The target is a protease inhibitor I42 family protein from the Bacteroidota/Chlorobiota group, or possibly one domain of it: MRNYFIILMFSLTYLGCNSKGSNSINRVDYDIEVGELFQVELNANRTTGYSWKWMNSESISIVDSIDLSYKPDTSALVGSGGAEIWIFKGMKPGIDSLKFEYSRPWEQNSVSKSKVVTIRVK

The starting binder is a nanobody, numbered sequentially along its chain: QVQLAESGGGLVQPGGSLRLSCSASGGFSRLYLMGWYRQAPGKQRELVASISLDDTGYTNYADSVKGRFTISRDNVEKRVYLEMNNLKPEDTAVYYCNAFGLKGEYWGQGTQVTVSS

The site spans helices, strands and loops of the target. It offers the charged side chains of R46, K53, D64 and D67, nonpolar surface at L68 and Y70, and a loop carrying P105 and W106. The nanobody meets it with all three CDRs and part of its framework.

All verdicts on binding here come from scoring the interfaces of predicted structures, with nothing measured. Each round mutates the best design so far, called the template, and is judged against it.

## Round 1: position 58

Y to I at position 58, in CDR2, is inferior by the score. The tyrosine lies against target T47, T48, G49 and W106, whereas isoleucine meets R46, T47 and Y70. Binder Y37 and T56 gain contacts, but Y32 and L33 lose some. A short, branched side chain seems a poor substitute for the broad ring.

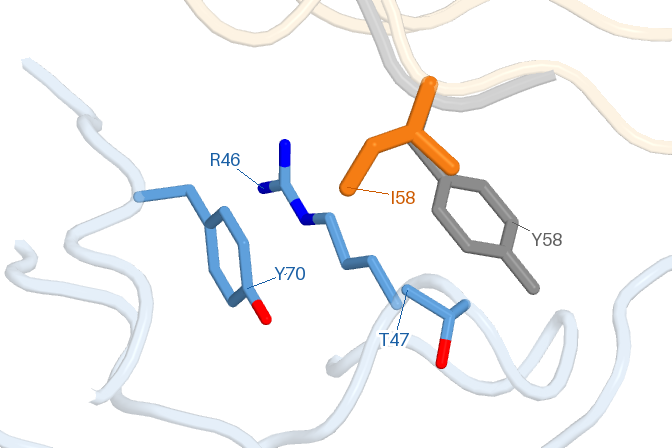
Y to I at position 58, with the old binder laid onto the new pose, the old side chain gray, the new one orange, and target R46, T47 and Y70 blue. The close-ups each come from a single predicted structure, whose polar contacts are dashed; only those that persist from model to model count as bonds in the text.

## Round 2: position 32

In CDR1, Y to W at position 32 is predicted to be harmful. Both rings rest on target R46, S51 and L68, but only tyrosine hydrogen-bonds to the backbone of target W52. Binder S50 also parts from target W106. The likely cost is the hydroxyl, whose bond a larger ring does not replace.

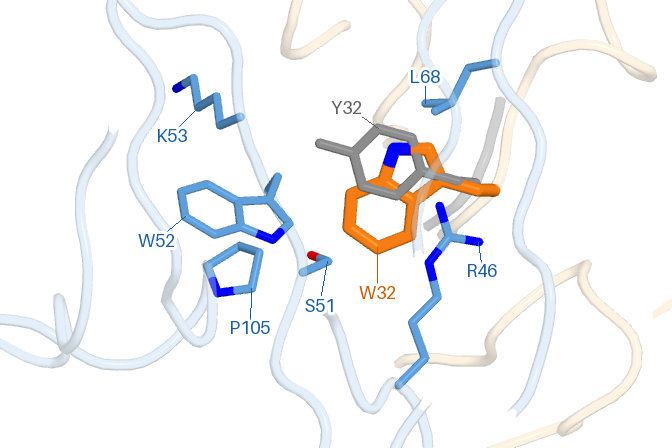
Y to W at position 32, among target R46, S51, W52 and L68.

## Round 3: position 30

R to Y at position 30, also in CDR1, is superior by the score and becomes the template. Arginine forms a salt bridge with target D67; tyrosine stays against that residue without the charge pairing. No new contact explains the gain, but this salt bridge appears dispensable.

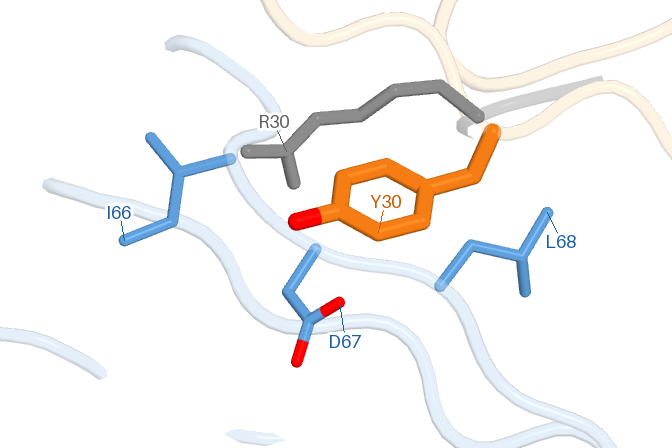
R to Y at position 30, beside target I66, D67 and L68.

## Round 4: positions 30, 54 and 101

Together, Y to N at position 30, D to Q at position 54 and G to I at position 101 are predicted to be very harmful. The variant cannot be placed reliably on the target. Glutamine lacks the charge that pairs binder D54 with target R46, and isoleucine adds bulk where glycine grazes target L68 and W86. Either could matter, as could removing the ring beside target D67.

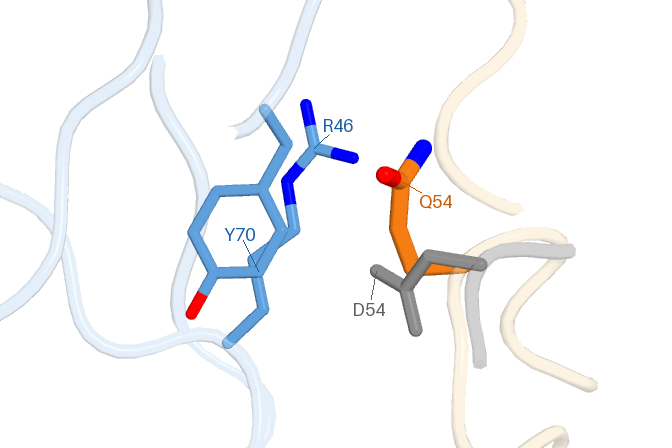
D to Q at position 54, laid onto the template's pose near target R46 and Y70.

## Round 5: positions 30, 50 and 54

A variant with Y to M at position 30, S to T at position 50 and D to Q at position 54 is far inferior by the score. Its placement is uncertain, leaving the old contacts with target D67, W106 and R46 in doubt. Losing the acid at binder position 54 is a suspect shared with the previous round, though neither round isolates it.

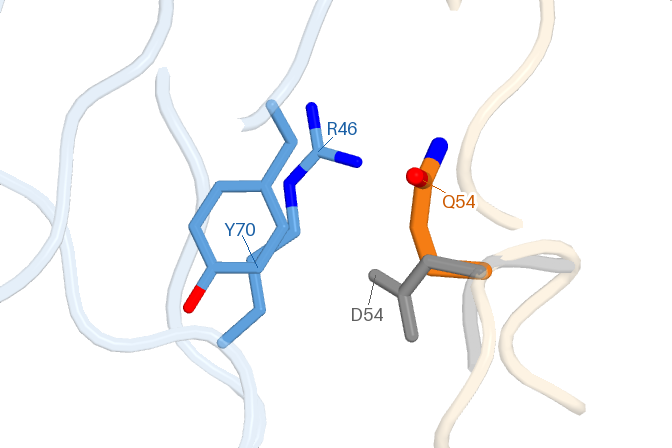
Target R46 and Y70 beside D to Q at position 54, with the variant laid onto the template's pose.

## Round 6: positions 33, 58 and 102

L to M at position 33, Y to S at position 58 and L to S at position 102 are jointly predicted to be very harmful. No dependable binding geometry emerges. In the template, binder L102 lies along target S65 to L68, while binder L33 and Y58 both touch target W106. The small, polar serines plausibly remove too much packing surface.

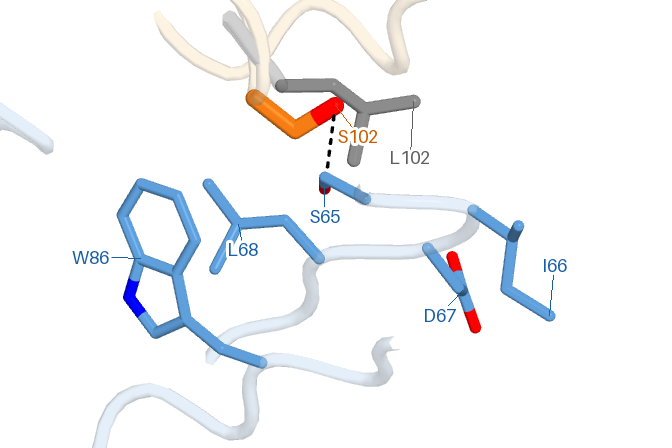
L to S at position 102, with target S65 to L68 and W86.

## Round 7: positions 30, 56 and 58

Combining Y to F at position 30, T to R at position 56 and Y to F at position 58 gives a design far inferior by the score. Binder F30 still meets target D67. Arginine, however, only brushes target T47, where threonine sits against R46 and T47, and binder F58 holds no steady contact. The long cation may disturb CDR2 near target R46, or the missing hydroxyl at position 58 may matter.

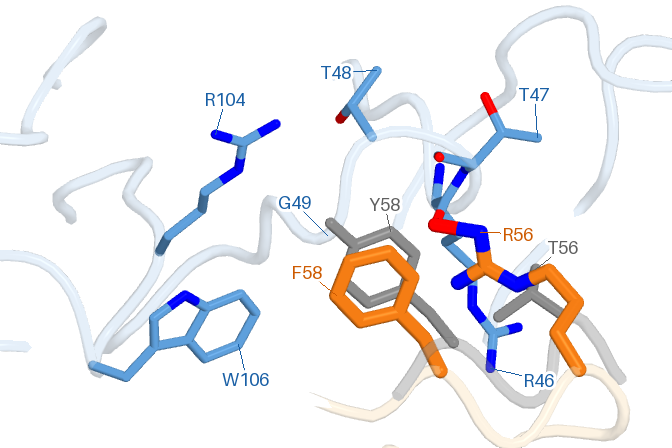
Y to F at position 58 and T to R at position 56, near target R46 to G49 and W106.

## Round 8: position 56

On its own, T to N at position 56 is predicted to be harmful. Threonine's packing against target R46 and T47 gives way to glancing contact with R46, T47 and Y70. This part of CDR2 may accommodate longer polar side chains poorly.

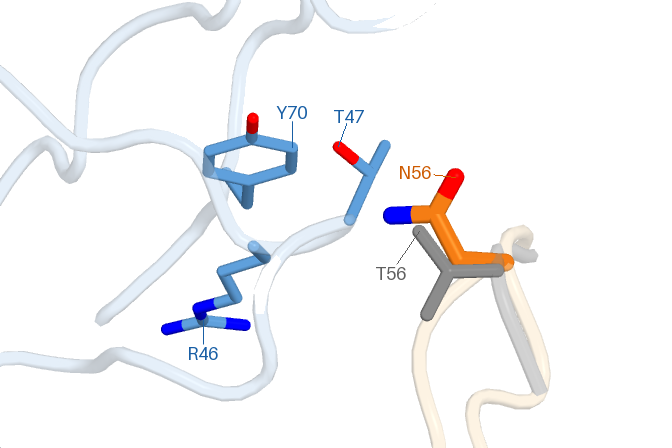
T to N at position 56, facing target R46, T47 and Y70.

## Round 9: position 103

K to R at position 103, in CDR3, is predicted to be harmless, scoring about level with the template, which keeps its lysine. Arginine preserves the salt bridge to target D64 and the backbone hydrogen bond to target S57. It adds packing on target W54 and S57 and bonds to the backbone of S57 and I60, but binder L102 loses its backbone bond to target S65. Gains and loss may cancel.

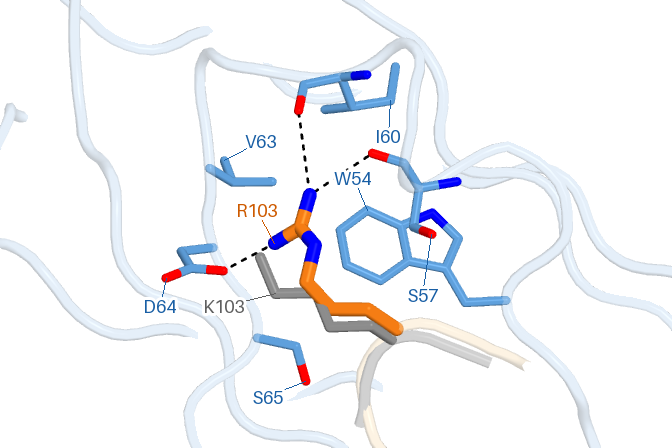
K to R at position 103, among target W54, S57, I60 and D64.

## Round 10: position 54

By the score, D to W at position 54 is inferior. Tryptophan leans on target R46 and Y70 but cannot form aspartate's salt bridge with R46. Neighboring binder D55 takes up that pairing, while binder Y32 loses touch with the arginine. An acid apparently serves better at position 54 than extra aromatic surface does.

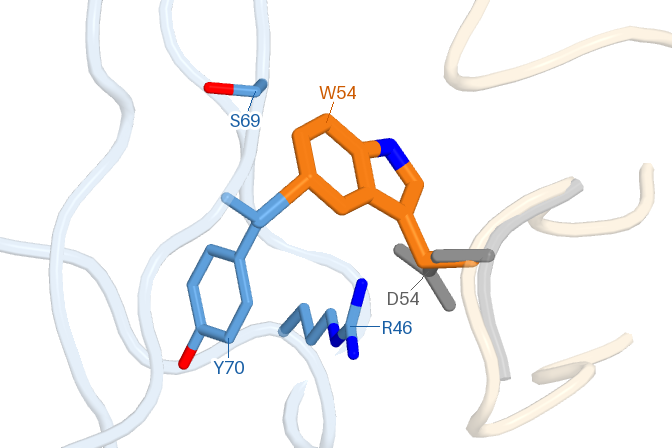
D to W at position 54, against target R46, S69 and Y70.

## Round 11: positions 30, 56 and 100

Y to N at position 30, T to G at position 56 and F to L at position 100 are together predicted to be helpful, and all three enter the template. Binder N30 and G56 have no steady partners, giving up target D67, R46 and T47. Leucine keeps phenylalanine's contact with target P105 but not with K53.

Elsewhere, binder Y58 now reaches target R46 and Y70, and binder K103 settles against target D64, while binder Y32 and L33 shed some packing. Glycine may give CDR2 room to reseat its tyrosine, but no single mutation can take the credit.

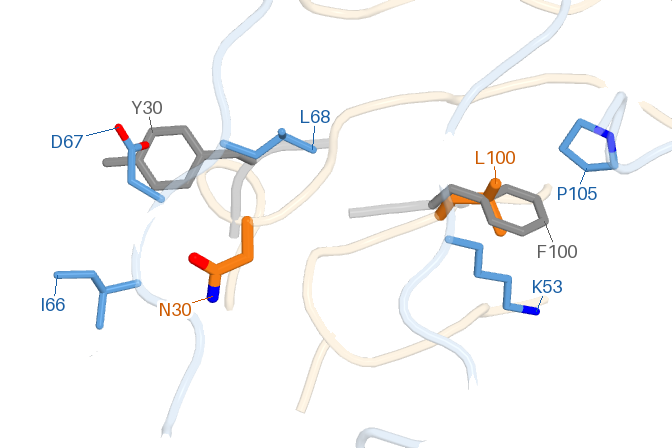
F to L at position 100 and Y to N at position 30, with target K53, D67 and P105.

## Round 12: positions 52, 58 and 100

With S to T at position 52, Y to A at position 58 and L to Q at position 100, the design is far inferior by the score. It finds no reliable seat. Binder S52 only skims target R46 in the template, so likelier causes are removing the ring that covers target R46, T47 and Y70 and putting a polar amide beside target P105.

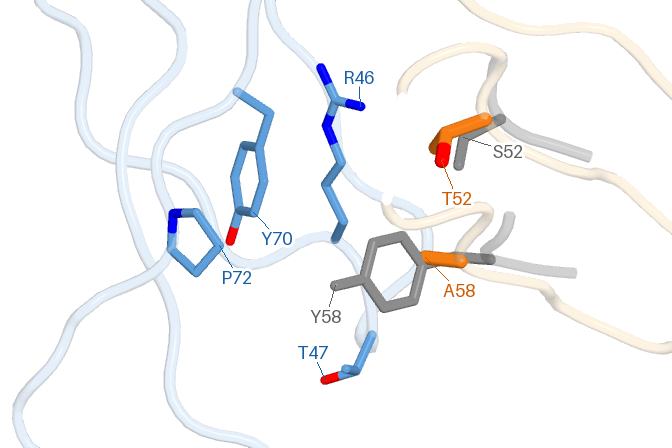
Y to A at position 58 and S to T at position 52, near target R46, T47 and Y70.

## Round 13: positions 54, 100 and 102

The set of D to Y at position 54, L to R at position 100 and L to R at position 102 is predicted to be very harmful. The complex is too uncertain to read new contacts from. The acid facing target R46 is gone, and cations replace the leucines on target P105 and S65 to L68, where burying a charge is probably costly.

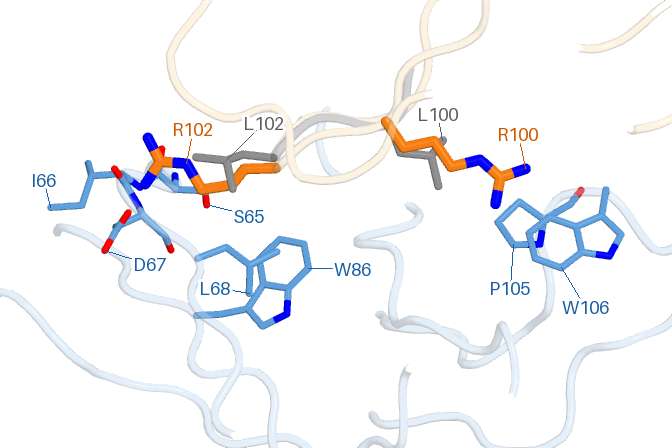
L to R at positions 100 and 102, laid onto the template's pose by target S65 to L68 and P105.

## Round 14: positions 32, 100 and 105

Y to K at position 32, L to G at position 100 and E to R at position 105 leave the design far inferior by the score. No trustworthy arrangement is found. The mutations remove the hydroxyl bonded to target W52 and the side chain on target P105, and reverse the charge facing target K53. Their effects cannot be separated.

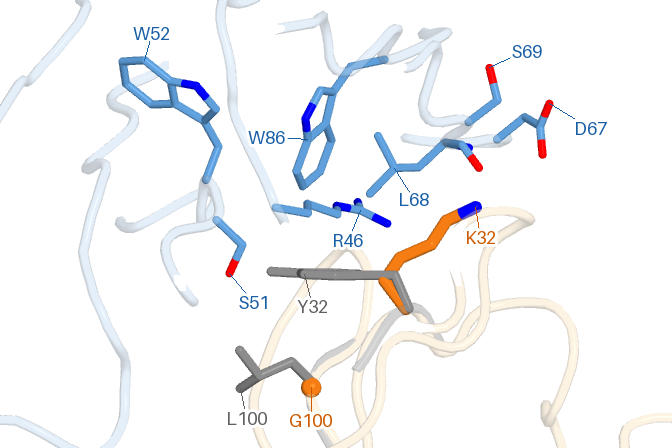
Y to K at position 32 and L to G at position 100, laid onto the template's pose near target R46, W52 and L68.

## Round 15: position 32

Y to N at position 32 is predicted to be very harmful. Asparagine still touches target L68, but a backbone hydrogen bond with target R46 replaces the bond to W52, and the nanobody shifts. Binder L33 leaves target P105, and binder K103 loses its bond to target S57 and its packing on D64. Tyrosine's reach may help hold the whole interface in register.

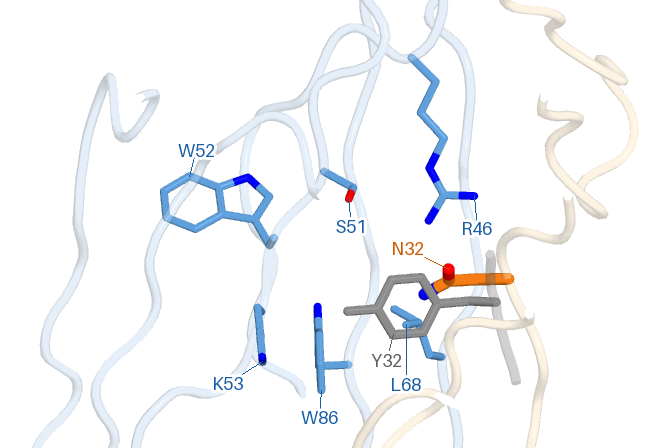
Y to N at position 32, amid target R46, W52 and L68.

## Round 16: position 55

The CDR2 mutation D to G at position 55 is far inferior by the score. Aspartate has no steady target partner, glycine just grazes target Y70, and binder D54 loses its packing on that ring. These small changes hardly explain so large a drop; added loop flexibility is one possibility.

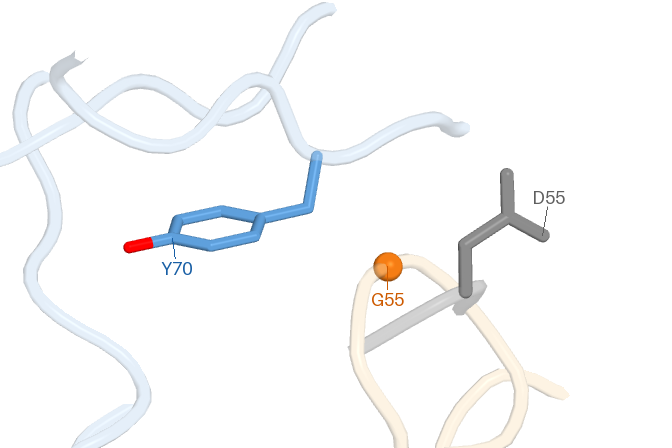
D to G at position 55, next to target Y70.

## Round 17: position 105

In CDR3, E to M at position 105 is predicted to be very harmful. Glutamate's salt bridge with target K53 is traded for methionine's contact with target P105. Binder Y32 gains target W86, while binder K103 no longer packs against target D64. Nonpolar contact seems unable to repay the lost charge pair.

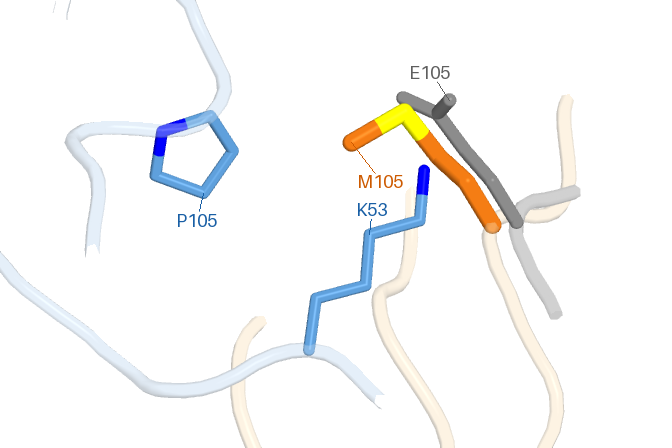
E to M at position 105, with target K53 and P105.

## The final design and the target's preferences

The best design is the template from round 11: QVQLAESGGGLVQPGGSLRLSCSASGGFSNLYLMGWYRQAPGKQRELVASISLDDGGYTNYADSVKGRFTISRDNVEKRVYLEMNNLKPEDTAVYYCNALGLKGEYWGQGTQVTVSS

It is far superior to the start by the score, with a confidently predicted interface. Its net mutations are R to N at position 30, T to G at position 56 and F to L at position 100.

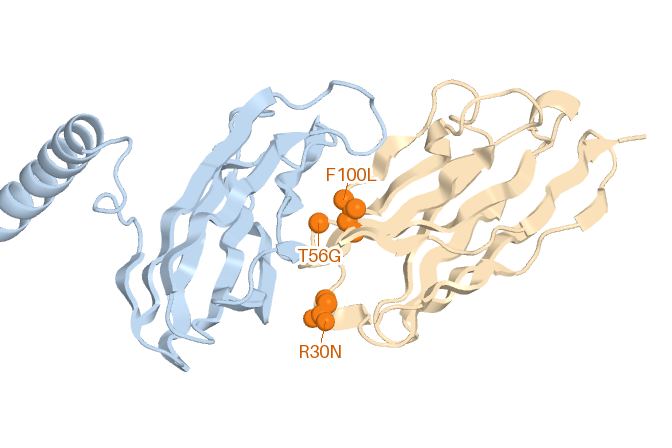
The final complex, with the target pale blue, the binder pale orange and side chains that differ from the start as orange spheres.

The predictions favor tyrosine at binder position 32, bonded to the backbone of target W52, and at position 58, spread over target R46, T47 and Y70. They also favor complementary charges: binder D54 for target R46, binder E105 for target K53, and lysine or arginine at position 103 for target D64.

Packing completes the modelled interface. Binder L33 and L100 cover target P105, binder L102 follows target S65 to L68, and binder Y37, L47, S50 and N60 surround target W106. Positions 30 and 56 appear to need no steady contact, although support for asparagine and glycine there, as for the leucines, comes only from combined mutations.

The predictions argue against replacing either key tyrosine, trading the paired acids for hydrophobic bulk, or putting glycine at position 55. More tentatively, they disfavor longer polar side chains at position 56 and polar or charged ones in place of the CDR3 leucines.